Substitutions in a Nanobody Against a Small Zinc Finger Protein

The target is the small CPxCG-related zinc finger protein from Sporichthya, or possibly one domain of it.

Target sequence: MIEPESRAEPAPVKVTCPDCGHVRVAPTDLRLVVVEAPGSSFYVFLCPGCEKRVRREVTKDVAGALLARRVPAVRSVGGG

Starting nanobody, numbered sequentially along the chain: QVQLVESGGGLVQAGGSLRLSCAASGYTSSIRDMGWFRQAPGKEREGVAAMLLRIGEPLYADSVKGRFTISRDKGKNTVYLQMDSLKPEDTATYYCAANTGGYDYNDFDQWGQGTQVTVSS

In silico complex, binder last:
């Protein structure tokens, strides 16, 4: 009889900080802001290397991939 | 359960300022985001501003950028909306809202009763 295993923490996501270069963050440490066209979606995080807030625009394909990685999302408030 | 209580609404002349407050109580450890929405008569409710609490990142509707500022008290579950350069078009009932969902939920699911803001010309 096989018991279900506990779900492991989601794998880290590689993201880019302008000051630190590529850094890895847990999906729960990212926030995806979904913007309806014609605007662009973006993600935000606190860089683990320099502690600055980082905002990066992403394509719809990248936003979809982040959603599939269970990055928490919120719809943008108005316009954009 | 989370309870949200707004305050600070009122009547103000165009060009004036108001500051709204929203205090959260109850199971506040579940709150991921807090924000402000508004609804004018005959219109759909629209987002105004939100604070992504873990990151400290504010979000604004285009119509209020540069005029409104969302902030929070450190260590408290209270957010504020500073509204400057108010226009008659800002007249609405303003609602505080909180997002308490899990990883798969992105909607604001807790709502206050609202506070009226009226901007006279």
């Amino acid at each position: 009889m096989i018991e279900p295993e506990s779900r492991a923490e989601p794998a880290p996501v590689k993201v880019t900080c302008p000051d630190c270069g590529h850094v890895r963050v847990a999906p729960t440490d990212l926030r995806l802001v979904v913007v309806e066209a014609p605007g662009s979606s973006f993600y935000v995080f606190l860089c683990p290397g320099c502690e600055k807030r980082v905002r990066r625009e992403v394509t719809k394909d990248v936003a979809g991939a982040l959603l599939a990685r269970r990055v928490p999302a919120v719809r943008s408030v108005g316009g954009g | 359960q989370v309870q949200l209580v707004e305050s600070g609404g009122g009547l103000v002349q165009a060009g004036g300022s108001l500051r709204l407050s929203c205090a959260a109580s109850g199971y506040t450890s579940s709150i991921r985001d807090m924000g402000w929405f508004r609804q004018a008569p005959g219109k759909e409710r629209e987002g105004v501003a939100a604070m992504l609490l873990r990151i400290g990142e504010p979000l604004y509707a285009d119509s209020v950028k540069g005029r409104f500022t969302i902030s929070r008290d450190k260590g408290k579950n209270t957010v504020y909306l500073q509204m400057d350069s108010l226009k008659p078009e800002d007249t609405a009932t303003y609602y505080c809202a909180a997002n308490t969902g899990g990883y798969d939920y992105n909607d604001f699911d807790q709502w206050g009763q609202g506070t009226q803001v009226t901007v006279s010309s």

All structures and binding changes described here are computational predictions, not experimental observations.

Candidate 1. The binder is altered by F108->R in CDR3, where the phenylalanine only grazes the target's V74. Its predicted grip on the target is thereby loosened. The variant cannot be placed on the target with confidence, and so small a contact does not explain the decline. One possibility is that the ring supports CDR3 in a way that a flexible, charged arginine cannot. The starting design remains the running best.

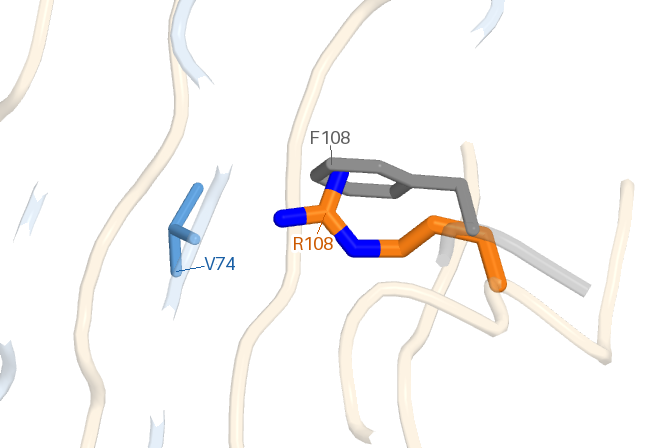
Binder substitution F108->R beside target V74, with the old side chain in gray, the new one in orange and the target in blue. Only one of the repeated predictions is pictured each time, with dashes for its possible hydrogen bonds; some don't hold up in repeat predictions, and the text doesn't count them.

Candidate 2. The substitution D33->K replaces a CDR1 aspartate that forms a salt bridge with the target's R31. The variant is predicted to bind far more loosely than the running best. No reliable binding arrangement emerges for it. The charge reversal probably turns an attraction into a repulsion, made worse because the binder's R32 already puts a positive charge near the same target arginine. D33 is retained.

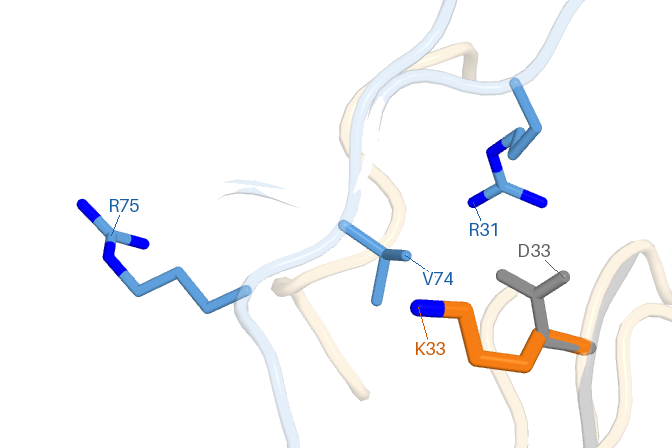
Binder substitution D33->K, with the variant laid onto the earlier design's pose and target R31, V74 and R75 drawn.

Candidate 3. In CDR2, L59->V changes a leucine that rests against the target's V33 and F42. According to the prediction, the variant binds worse than the running best. Its position on the target is uncertain. Valine is also hydrophobic, but it is one carbon shorter and branches closer to the backbone, so it may fail to reach this nonpolar patch on the target's strands. L59 stays.

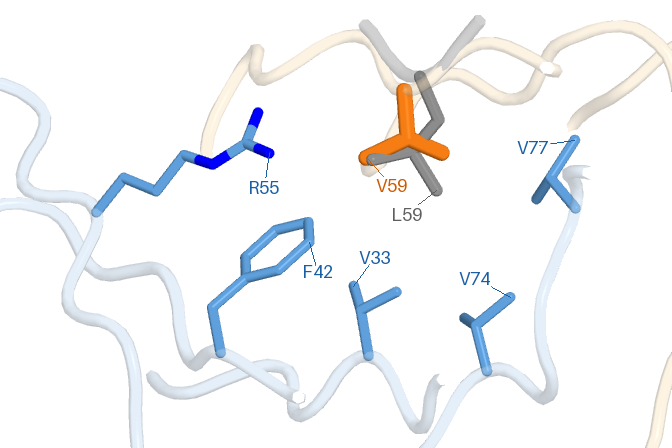
Binder substitution L59->V among target V33, F42, R55, V74 and V77.

Candidate 4. The substitution E57->V acts on a CDR2 glutamate that lies against the target's V44 and forms salt bridges with the target's R53 and R55. The predicted direction of binding is downward. The modelled complex is too uncertain to supply new contacts. Valine might suit the target's V44, but it is short and has no polar group to offer either arginine, which probably accounts for the loss. The running best is unchanged.

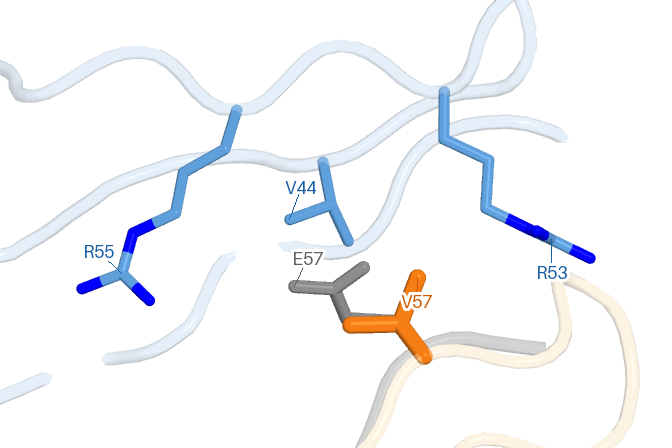
Binder substitution E57->V beside target V44, R53 and R55.

Candidate 5. With G56->D, a side chain is added to a CDR2 glycine that makes only glancing contact with the target's R53. What this does, in the prediction, is reduce binding. An aspartate near an arginine might seem attractive, yet no dependable pose is found. Glycine tolerates backbone angles that other residues resist, and the loop may need that freedom more than it needs another charge. G56 is kept.

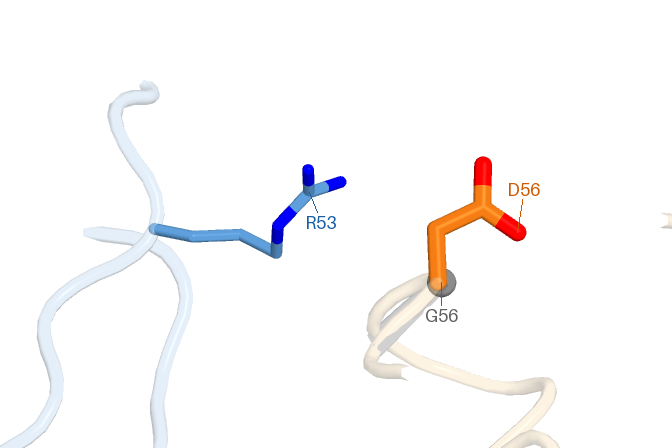
Binder substitution G56->D next to target R53.

Candidate 6. A change is made in CDR3, D104->G, at an aspartate that has no consistent contact with the target. The predicted outcome for binding is an improvement. The backbone of G104 now hydrogen-bonds to the backbones of the target's R70 and A73. The binder's Y103 gains contact with target E9. In CDR2, the binder's I55 picks up target D29 and L30 while leaving F45, and the binder's R54 loses its hydrogen bond to the backbone of target T28. Removing the side chain probably lets CDR3 come close enough for the main chains to pair. This candidate becomes the running best.

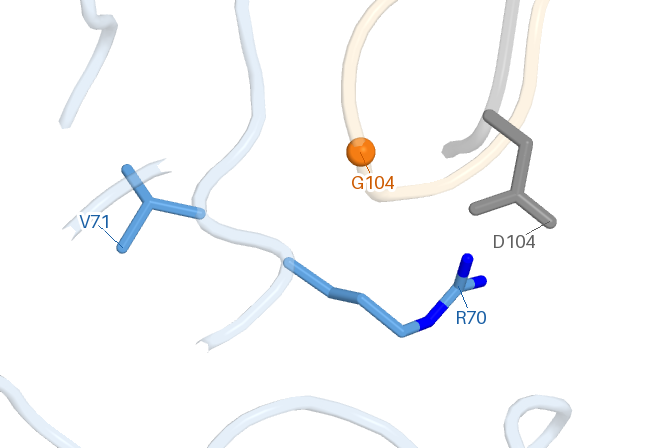
Binder substitution D104->G beside target R70 and V71.

Candidate 7. The binder is next altered by Y105->L, at a CDR3 tyrosine that touches the target's V34, L67, A73, V74 and R75. Its predicted grip is thereby tightened. Leucine keeps the contacts with target A73, V74 and R75 but gives up V34 and L67. Elsewhere, the binder's Y103 comes to rest on target R70, and its framework residue A61 meets target G78. A smaller nonpolar side chain may let the loop settle more comfortably, so touching more residues need not mean a better fit. The running best now carries D104->G and Y105->L.

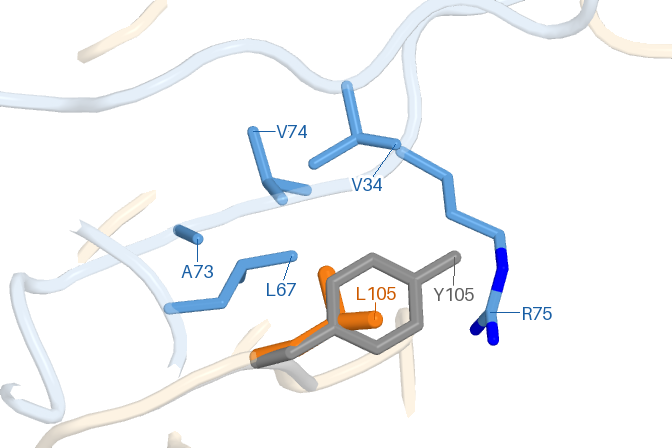
Binder substitution Y105->L among target V34, L67, A73, V74 and R75.

Candidate 8. The substitution G104->N replaces the CDR3 glycine whose backbone pairs with the target's R70 and A73. This variant is expected to bind far more loosely than the running best. The asparagine makes only faint contact with target A73, and the backbone hydrogen bonds at this position disappear. In CDR2, the binder's R54 loses contact with target T28, and its I55 with target D29 and L30. Asparagine resembles the original aspartate in shape but is neutral, which suggests that the obstacle here is the side chain itself and not simply its charge. G104 is retained.

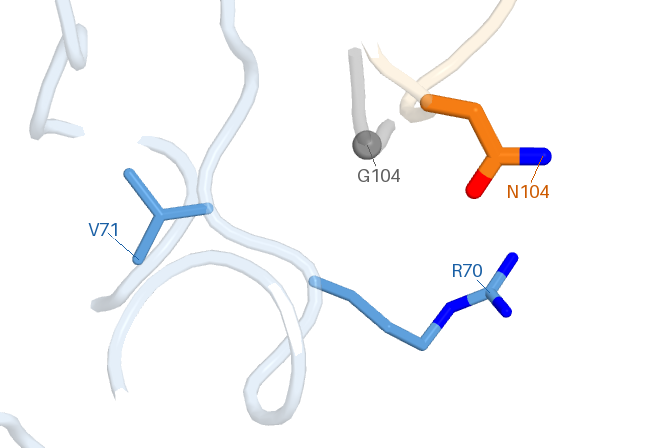
Binder substitution G104->N beside target R70 and V71.

Candidate 9. In CDR2, E57->K replaces the glutamate that, in the running best, touches the target's V44 and forms a salt bridge with the target's R53. According to the prediction, the variant binds far worse. It has no well-defined position on the target. Lysine cannot make that salt bridge, and it would bring a positive charge toward the target's R53 and R55, so repulsion is the likely cause. The substitution is discarded.

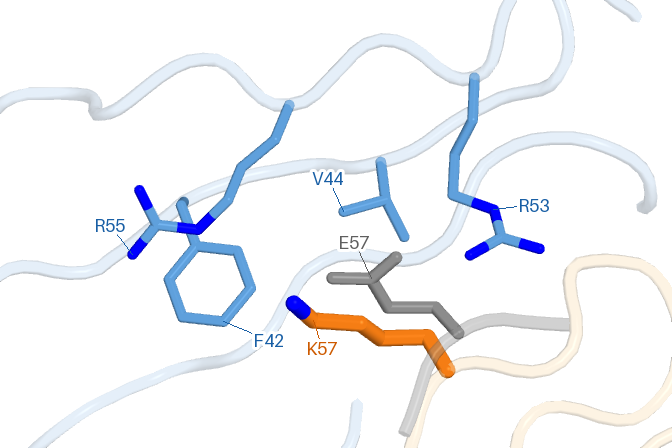
Binder substitution E57->K among target F42, V44, R53 and R55.

Candidate 10. The substitution I55->P acts on a CDR2 isoleucine that lies against the target's D29, L30, R31, V44 and R53. Predicted binding moves neither clearly up nor clearly down. Proline keeps target V44 and R53 and adds F45, but no longer reaches D29, L30 or R31. The binder's R32 gains contact with target P72, while its R54 loses contact with target T28. These exchanges may roughly cancel, and the loop appears to tolerate a compact nonpolar ring. With no clear gain, the running best keeps I55.

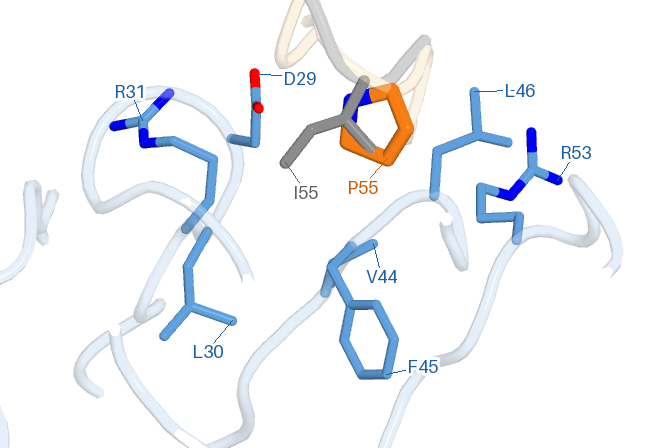
Binder substitution I55->P among target D29, L30, R31, V44, F45, L46 and R53.

Candidate 11. With L105->I, the CDR3 leucine that sits on the target's A73, V74 and R75 is exchanged for its isomer. The computed effect is to reduce binding. Isoleucine touches target V34, L67, A73 and R75, but misses V74. The binder's I55 gains target F45 and loses D29 and L30, and the binder's R54 leaves target T28. Since the two side chains are alike in size and hydrophobicity, shape is the likely difference: branching next to the backbone may shift how the binder sits. L105 stays.

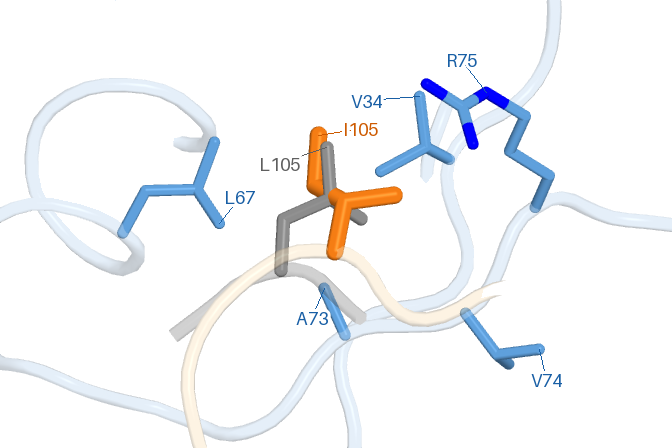
Binder substitution L105->I among target V34, L67, A73, V74 and R75.

Candidate 12. The change G104->P is made at the CDR3 glycine that hydrogen-bonds to the main chain of the target's R70 and A73. The predicted outcome is a decline in binding. Proline preserves the bond to target A73 but not the one to R70. Again the binder's R54 loses target T28, and its I55 loses target D29 and L30. Proline has no backbone NH to donate, and its ring adds bulk and rigidity, any of which could disrupt the close pairing. The glycine is kept.

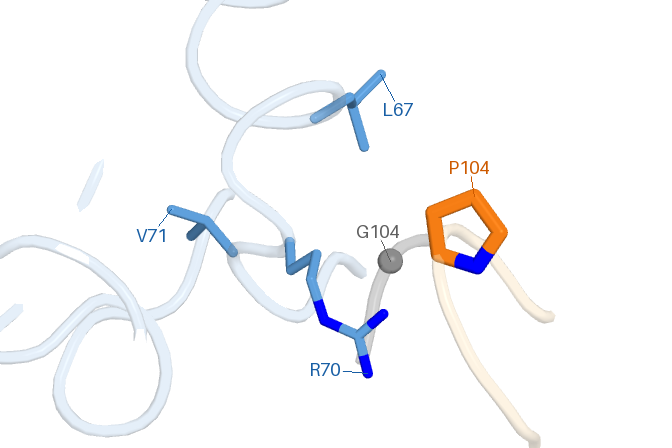
Binder substitution G104->P beside target L67, R70 and V71.

Candidate 13. The binder is altered by G104->S, which puts a small polar side chain on the same glycine paired with the target's R70 and A73. Its modelled grip is thereby loosened. Serine merely brushes target A73, and the backbone bond between the binder's N106 and that alanine is lost too. The binder's Y103 leaves target P27, although its L105 gains target V34. Taken with aspartate, asparagine and proline, this suggests that the paired loop has little room for any side chain at position 104. The running best is unchanged.

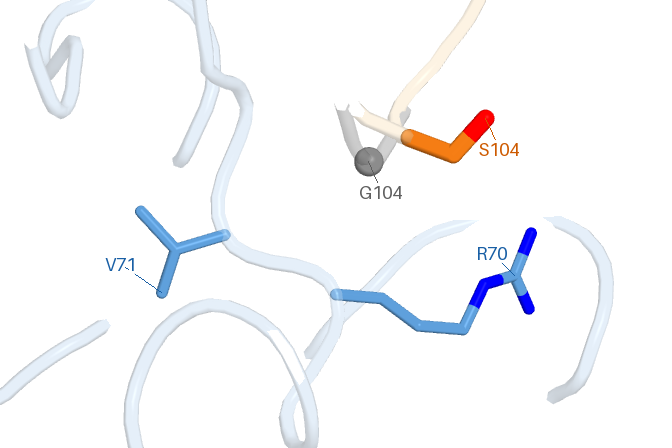
Binder substitution G104->S beside target R70 and V71.

Candidate 14. The substitution Y103->N replaces a CDR3 tyrosine that contacts the target's A8, E9, P10, P27, R70 and P72, and whose backbone hydrogen-bonds to that R70. The variant is predicted to bind far more loosely than the running best. Asparagine holds no lasting contact with the target. The contacts of binder R54 with target T28, and of binder I55 with target D29 and L30, also vanish. An aromatic ring offers a broad face to prolines and to the nonpolar parts of long side chains, and a small amide probably cannot span these target loops. Y103 is retained.

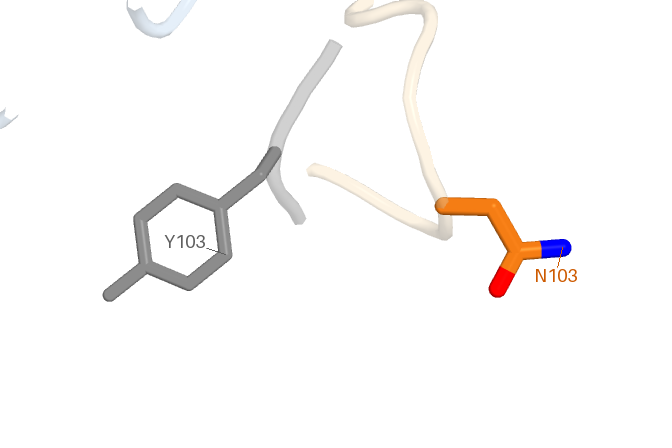
Binder substitution Y103->N, with the old binder laid onto the new pose and no target residue near enough to be drawn.

Candidate 15. In CDR2, E57->Y replaces the glutamate that touches the target's V44 and pairs with the charge of the target's R53. According to the prediction, the variant binds better than the running best. Tyrosine gives up the salt bridge, but lies against both F42 and V44 of the target and hydrogen-bonds to the target's R55. The binder's I55 also regains target F45. A negative charge is therefore not essential here. Tyrosine seems to combine broad nonpolar contact with a polar group suited to arginine, a combination that neither valine nor lysine offers. E57->Y joins D104->G and Y105->L in the running best.

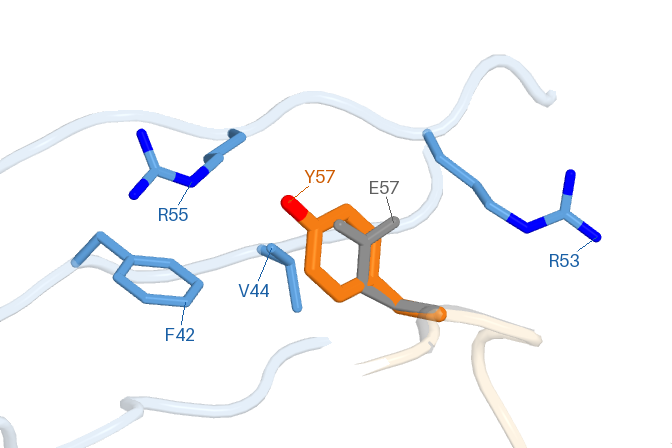
Binder substitution E57->Y among target F42, V44, R53 and R55.

Candidate 16. The substitution L105->Q acts on the CDR3 leucine that rests on the target's A73, V74 and R75. The predicted direction of binding is steeply downward. Glutamine is left with only a marginal contact to target A73. The binder's Y103 gains target T28 but loses E9, its N106 comes against target A73, and its I55 loses target D29 and L30. A polar amide is probably a poor match for the largely nonpolar surface that leucine covers. L105 is kept.

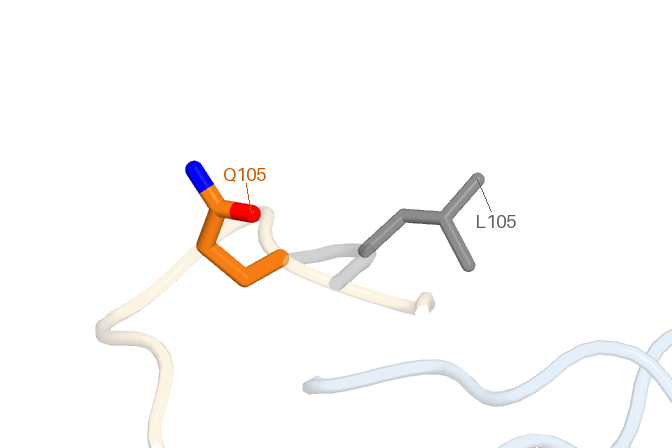
Binder substitution L105->Q, with the old binder laid onto the new pose and no target residue near enough to be drawn.

The best design overall is candidate 15, which carries E57->Y, D104->G and Y105->L. It is predicted to bind far better than the starting nanobody, although its modelled interface is only moderately certain.

Final sequence: QVQLVESGGGLVQAGGSLRLSCAASGYTSSIRDMGWFRQAPGKEREGVAAMLLRIGYPLYADSVKGRFTISRDKGKNTVYLQMDSLKPEDTATYYCAANTGGYGLNDFDQWGQGTQVTVSS

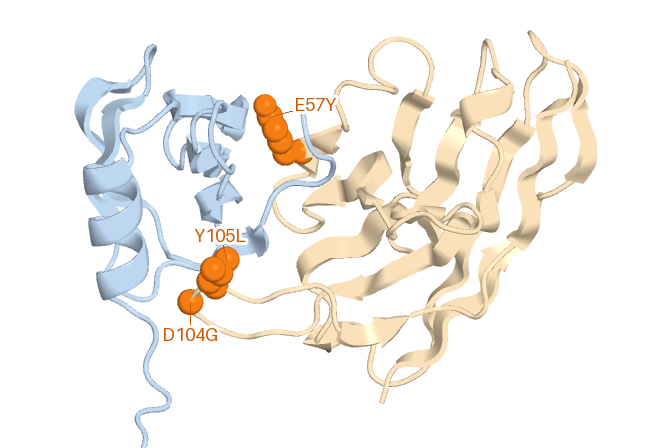
The whole final complex, with the target in pale blue, the binder in pale orange and the side chains that differ from the start as orange spheres.

Against this target, the predictions favor a CDR3 that lies close along the stretch from target R70 to R75. Binder position 103 is better with a broad aromatic side chain than with a small amide, as tyrosine covers target E9, P10, R70 and P72. Position 104 favors glycine, whose backbone pairs with target R70 and A73. Position 105 favors leucine over the larger tyrosine, the differently branched isoleucine and especially the polar glutamine. The binder's N106 adds a backbone bond to target A73, and its D107 a salt bridge to target R75, though neither is tested by substitution.

On the target's strands, the predictions favor nonpolar contact together with suitable partners for the arginines. The binder does best with aspartate at 33 facing target R31, tyrosine at 57 against target F42, V44 and R55, and leucine at 59 against target V33 and F42. Binder position 55 accepts either isoleucine or proline. The changes to avoid in the binder are a positive charge at 33 or 57, a short valine at 57 or 59, and a side chain at 104. Aspartate at 56 and arginine at 108 are also disfavored, even though the original glycine and phenylalanine make little contact with the target in the starting design.